# Recognition of an archaeal KH domain protein by a nanobody

The target is a K Homology (KH) domain-containing protein from Archaea.

Target sequence: MSSSGASDGRTSAASGSLVIPGDKISSDTSDRLGHGVMKLNGEMIATKLGYVVVKAGEISITPIHTAYFPRPGDLVIAYIEGMRSNIWFIDLNAPFNAILPMSLAPMKIDYGGTRDAMNVGTTILCRVQEVDEAHSSVVTMKGMGLRKVNSGFVDTIPPHLVGTISSGTNAIINQLKDASNCRIILGANGRIWVDGEPEGIRIVRNALAFVRDNEHSTDLAGAFASHLANGNGE

Starting nanobody, numbered sequentially rather than by an antibody scheme: QVQLVESGGGLVQAGGSLRLSCAASGIIFKYVDMAWYRQDPGKQRALVARIKSDGGINYDDSVKGRFTISRDNAKNTVHLQMNSLKPEDTAVYYCNADDLLRRAEYWGQGTQVTVSS

The two are predicted to dock like this:
Amino acid sequence: MSSSGASDGRTSAASGSLVIPGDKISSDTSDRLGHGVMKLNGEMIATKLGYVVVKAGEISITPIHTAYFPRPGDLVIAYIEGMRSNIWFIDLNAPFNAILPMSLAPMKIDYGGTRDAMNVGTTILCRVQEVDEAHSSVVTMKGMGLRKVNSGFVDTIPPHLVGTISSGTNAIINQLKDASNCRIILGANGRIWVDGEPEGIRIVRNALAFVRDNEHSTDLAGAFASHLANGNGE
Amino acid sequence: QVQLVESGGGLVQAGGSLRLSCAASGIIFKYVDMAWYRQDPGKQRALVARIKSDGGINYDDSVKGRFTISRDNAKNTVHLQMNSLKPEDTAVYYCNADDLLRRAEYWGQGTQVTVSS
């Protein structure tokens, strides 16, 4: 089992594993405890059924029903989280690993030029090209509209709500575009890019916070319309 | 499931040749660095040859000029052509995969190579 720092992109020992409540995740980590993880007798123990995610020094459990499962053709908003001389490691907002090979980058790159072209923290708009049986994926930036994202704001909703906010004749996402006068791109992975004036961005941020706070509502569309009518609350 | 299956080992006289093969499944092979290691009794596994996903190749000094590693991404196989074999090449040879996509390392079961004098 090999491991290295975040810039190298190698997977931590626990990330991507399916666990049930009571399963031991790790006994020798200084990572913070996130959702679904508790510490018991010096051991980190799962308290939820789901996938282990280790990111930014935090260990958490993403429930199966809320996890993003990449599918070929998906348009996603992602971050560069590491690289080698010929590959970037990609954060898809999923418990599973992803890569962008330099052959699928939007620009021509000489061997070893990956860091100079796109460094850790770069936001990219990319498409899932292939997925293996373990849900690991290869993304591409070859195609219309796929690029580095240099402006705007990226927010996130639970991936399982993507269909809810984008469906229907007066979809929530379209109401947001109208109310905010912002450009909005909704990634299949639940990340949302927003570009516009500060007031429009505030409207979108407040609305997305409302969506997250009401993810279990039986009438999210109705509750959302009321939220917009009241000027996004306080 | 990831599987690495070695073949091509056996008994050969000194000066002879063998071709080891490793068939990989359960991975996206073109994003995997492949290698052959050997293990002598009581010792740790030692690198013999490596062929990276980008085509880069490295050999242990003891086998340069005699062994050639190659890969066939269409068939998901890696090969080790072993020429001018010597009795000291006798060992169990293991296929190794360093999977960049899954960030994990995998090993085959090993194949015995025996070189008689």

All structures and effects on binding described here are computed predictions, not measurements.

## 1. S53N

The starting design is the first template. Its Ser53, in CDR2, only grazes target Asn86. Changing it to asparagine is predicted to leave binding about the same. Asn53 makes the same marginal contact, apparently gaining nothing from its amide, and the template keeps serine.

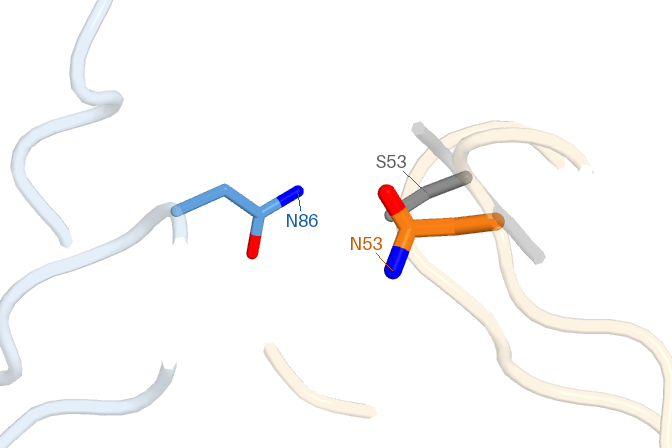
S53N beside target Asn86, with the old side chain in gray, the new one in orange and the target in blue. Each close-up shows one of several predicted models, with close polar atoms joined by dashes; some don't hold up in repeat predictions, and the text doesn't count them.

## 2. G26K

Gly26 in CDR1 has no lasting contact with the target. Lysine here brings neither a predicted gain nor a loss. It brushes target Glu133, and binder Leu101 picks up a contact with target Val138, but the opposite charges form no salt bridge. Glycine stays.

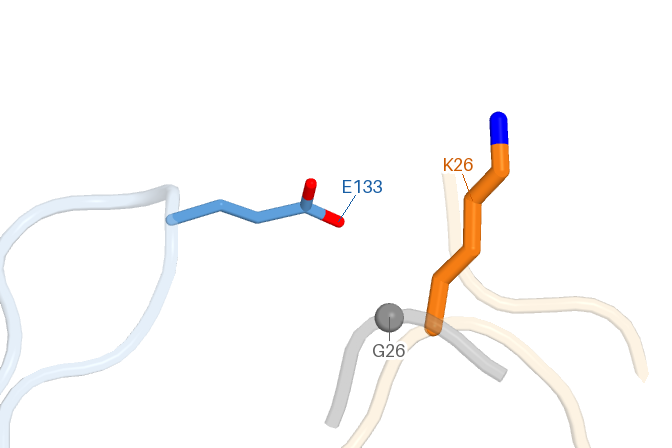
G26K with target Glu133.

## 3. R102Y

Arg102 in CDR3 forms a salt bridge with target Asp132, while its backbone hydrogen-bonds to target Asn97. Substituting tyrosine is predicted to impair binding, and the mutation is dropped. The variant cannot be placed reliably on the target, so its contacts are unknown. The large phenol ring may fit poorly beside Asp132.

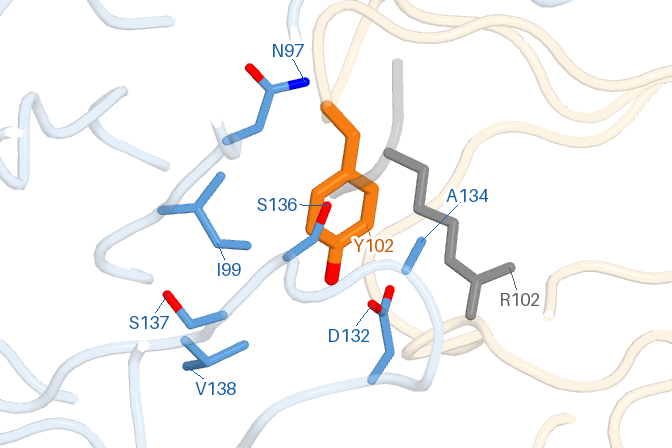
R102Y among target residues including Asn97, Ile99 and Asp132.

## 4. Y31R+R102H+E105R

Tyr31 in CDR1 rests against target Ile99, Pro101 and Val138. In CDR3, Arg102 pairs with target Asp132, and Glu105 just reaches target Met1. With all three replaced, the variant is expected to be a far weaker binder and is set aside.

No dependable binding geometry emerges. Putting a charged arginine on the hydrophobic patch under Tyr31 is a plausible cause, but this variant cannot separate the mutations.

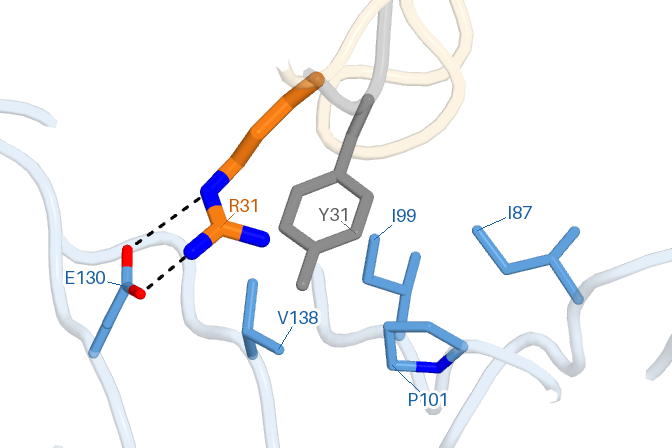
Y31R with target Ile87, Ile99, Pro101, Glu130 and Val138.

## 5. R102H

Here histidine alone replaces Arg102, the partner of target Asp132 and Asn97. The mutation is predicted to improve binding, and the variant becomes the template.

His102 keeps the backbone bond to Asn97 and trades the salt bridge with Asp132 for a hydrogen bond. Binder Lys52 and Arg103 gain hydrogen bonds to target Ser85 and Asn97, respectively, while binder Ile28 loses contact with Asp132. A compact polar ring seems to suit this site better than arginine or tyrosine. The loss in variant 4 therefore probably involves Y31R, E105R or both.

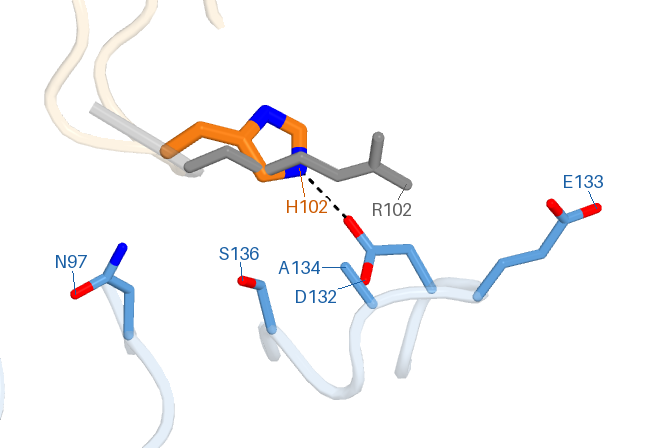
R102H with target Asn97, Asp132, Glu133, Ala134 and Ser136.

## 6. L100I

Leu100 in CDR3 lies against target Arg84 and Ile87. Exchanging it for its isomer gives a large predicted loss, so leucine is retained. The modelled complex is too uncertain to show why. Isoleucine branches closer to the backbone, which could distort the loop or spoil a close fit despite its similar hydrophobicity.

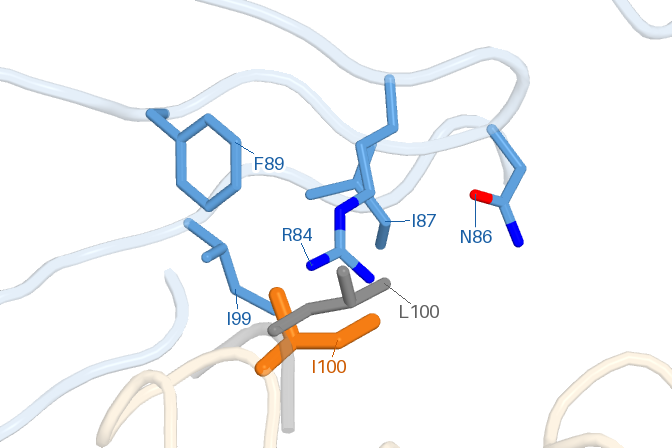
L100I near target Arg84, Ile87, Phe89 and Ile99.

## 7. L100F+R103H+Y106R

This variant alters three CDR3 residues. Leu100 contacts target Arg84 and Ile87, and Tyr106 has no steady partner. Arg103 forms a salt bridge with target Glu81, lies along Phe89 and Asn97, and hydrogen-bonds to Asn97 and the Ala98 backbone. The combination is predicted to diminish binding sharply and is not kept.

Its position on the target is unresolved. Histidine may be too short to reproduce the contacts of Arg103, and phenylalanine may crowd the Leu100 site, but no single mutation can be blamed.

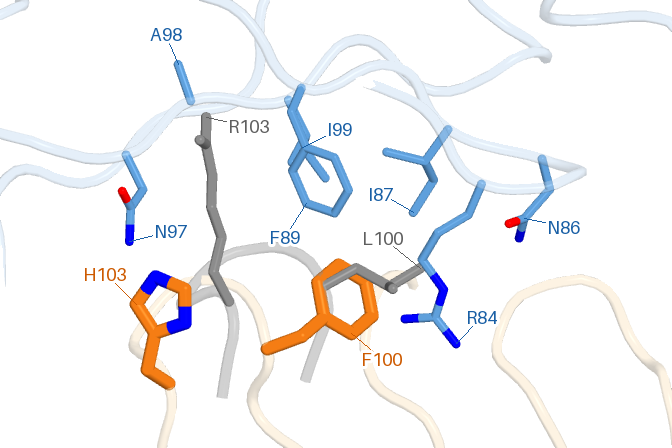
R103H and L100F with target residues including Arg84, Ile87, Phe89 and Asn97.

## 8. K30R+L101Q+Y106F

Lys30 in CDR1 forms a salt bridge with target Glu130. In CDR3, Leu101 sits against target Ile99, Ser136 and Ser137, while Tyr106 makes no persistent contact. A much weaker binder is expected from mutating all three, and the template stands.

The new contacts cannot be assigned with confidence. L101Q is the likeliest cause, since it puts a polar amide where leucine meets Ile99, although it is not tested alone.

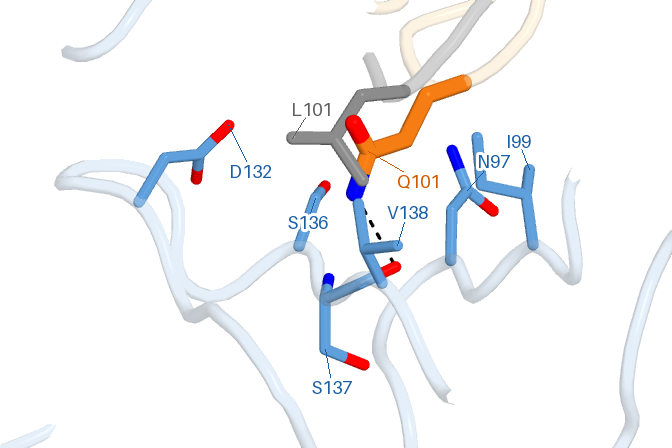
L101Q among target residues including Ile99, Ser136, Ser137 and Val138.

## 9. I28S+S53Y+N58T

Neither Ile28 in CDR1 nor Asn58 in CDR2 holds a contact in the template, and Ser53 only skims target Asn86. Together, the mutations are predicted to boost binding greatly, and all three pass into the template.

Tyr53 packs against target Asn86 and Ile87 and hydrogen-bonds to the Asn86 backbone. Binder Asp54 gains packing and a hydrogen bond with Asn86, and binder Leu100 reaches target Phe89. Ser28 and Thr58 find no steady partners. The contacts thus point to tyrosine, whose ring may span a gap that serine and asparagine cannot, but this variant does not isolate it.

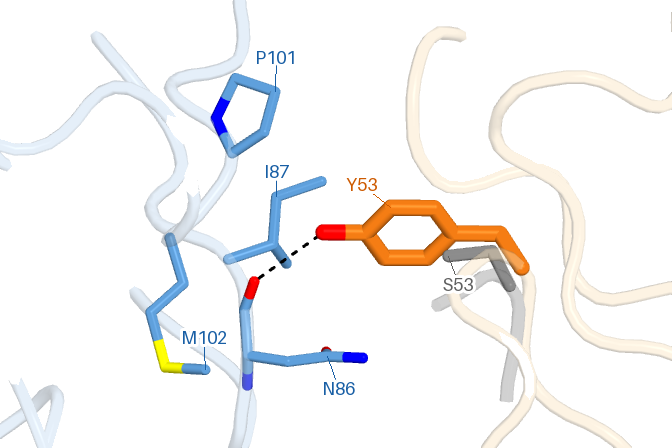
S53Y with target Asn86, Ile87, Pro101 and Met102.

## 10. Y53S

Tyr53, which engages target Asn86 and Ile87, returns to serine while Ser28 and Thr58 remain. The reversion is predicted to impair binding, so tyrosine stays.

Ser53 again scarcely reaches Asn86, and binder Arg103 loses a hydrogen bond to the backbone of target Ile90. This supports a contribution from Tyr53 itself, without showing that it supplies the whole gain of variant 9.

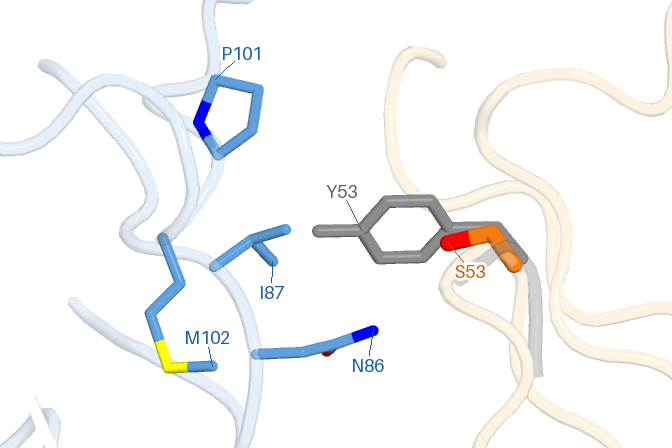
Y53S with target Asn86, Ile87, Pro101 and Met102.

## 11. E105D

In the current template, Glu105 of CDR3 lies against target Arg10 and forms a salt bridge with it. Shortening it to aspartate has little predicted effect. Asp105 no longer holds any target residue, suggesting that this ion pair contributes little. The template keeps glutamate.

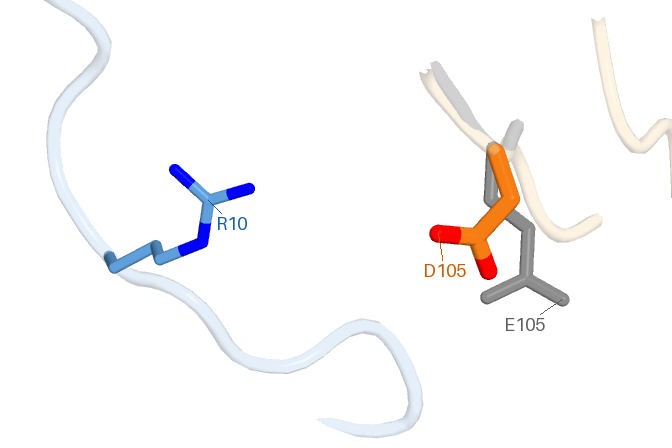
E105D with target Arg10.

## 12. R103K

Binder Arg103 pairs with target Glu81, touches Thr11, Phe89 and Asn97, and hydrogen-bonds to Asn97 and the backbones of Ile90 and Ala98. The lysine variant is expected to bind about equally well and does not displace the template.

Lys103 lacks those hydrogen bonds but preserves the salt bridge and lies along target Ser12, Phe89 and Asn97. Binder Leu101 also gains a backbone hydrogen bond to Asn97. A positive charge on a long, flexible chain appears to be the main requirement.

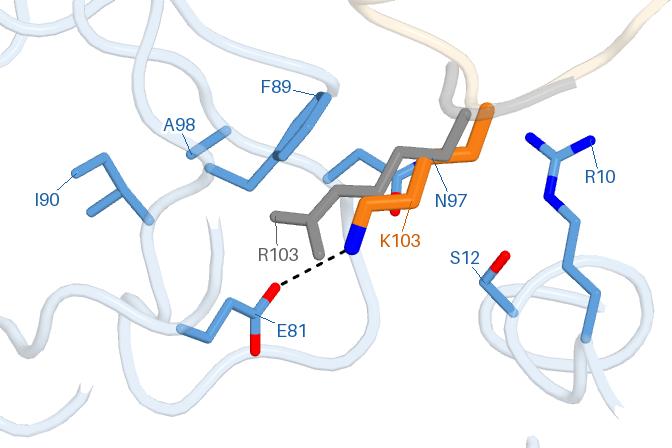
R103K with target residues including Ser12, Glu81, Phe89 and Asn97.

## 13. Y53K

Lysine replaces the Tyr53 ring that covers target Asn86 and Ile87. The result is a large predicted loss, and the mutation is discarded.

Lys53 still touches Ile87 but gives up the contacts with Asn86. Binder Asp54 loses its hydrogen bond to Asn86 and Leu100 leaves target Phe89, although binder Tyr31 gains a hydrogen bond to target Glu130. Length alone seems insufficient, and a charge beside hydrophobic Ile87 may explain why lysine fares worse than serine.

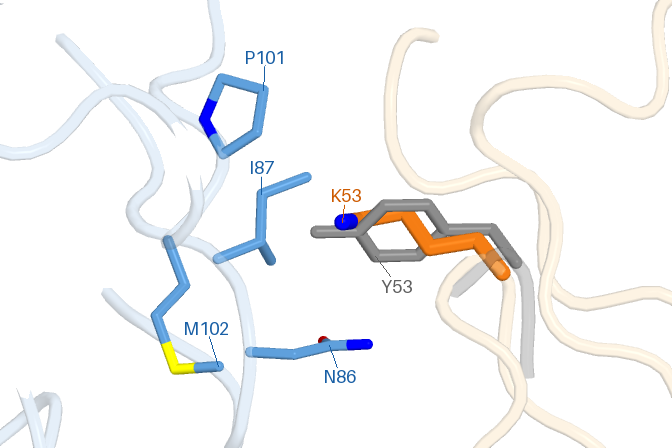
Y53K with target Asn86, Ile87, Pro101 and Met102.

## 14. V32S

Val32 in CDR1 makes no sustained contact with the target. Serine here is predicted to improve binding, and the variant becomes the template. Ser32 has no steady partner either, and binder Arg103 loses its hydrogen bond to target Asn97, so the contacts do not explain the gain. An indirect effect on the shape of CDR1 is possible.

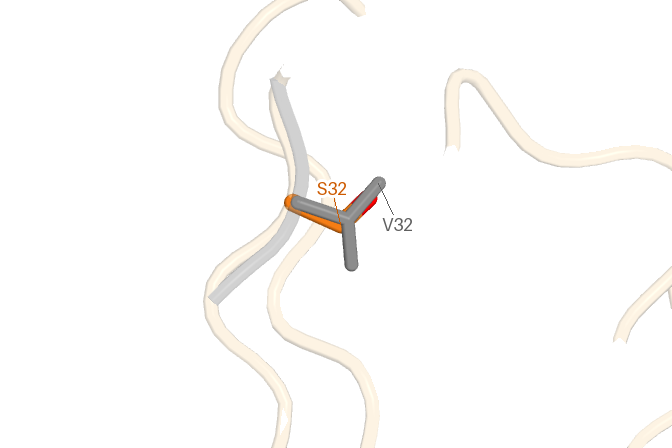
V32S, with no target residue close enough to be drawn.

## The resulting design

The best design carries I28S+V32S+S53Y+N58T+R102H. It is expected to be a far stronger binder than the starting nanobody, and its interface is modelled with confidence.

Final sequence: QVQLVESGGGLVQAGGSLRLSCAASGISFKYSDMAWYRQDPGKQRALVARIKYDGGITYDDSVKGRFTISRDNAKNTVHLQMNSLKPEDTAVYYCNADDLLHRAEYWGQGTQVTVSS

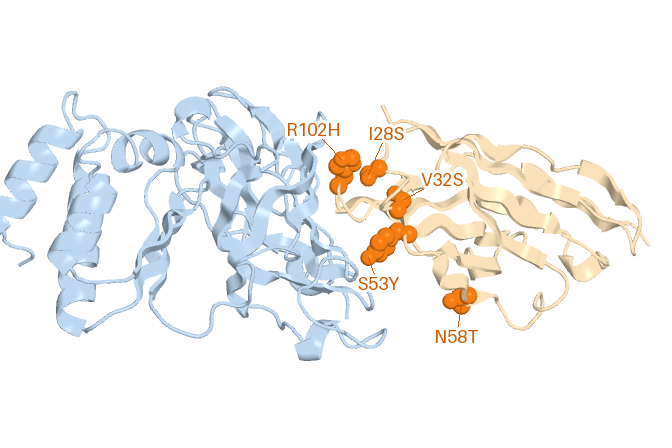
The final complex, with the target in pale blue, the binder in pale orange and the side chains that differ from the start as orange spheres.

## What the target wants from a binder

The predictions favor an interface centered on CDR3 and reinforced by CDR2. In CDR3, they favor leucine at 100 against target Ile87 and Phe89, histidine at 102 to hydrogen-bond with target Asp132, and arginine or lysine at 103 to pair with target Glu81. In CDR2, they favor tyrosine at 53 over target Asn86 and Ile87, flanked by hydrogen bonds from binder Lys52 and Asp54.

Binder Tyr31 and Leu101 cover the surface around target Ile99 and probably need their nonpolar bulk, though each is mutated only in combination. Serine is preferred to valine at 32 for reasons that remain unclear, while the changes tried at 26 and 105 matter little.

The predictions disfavor isoleucine at 100, tyrosine at 102, and small or positively charged side chains at 53. Combinations that put arginine at 31, glutamine at 101 or histidine at 103 also call for caution.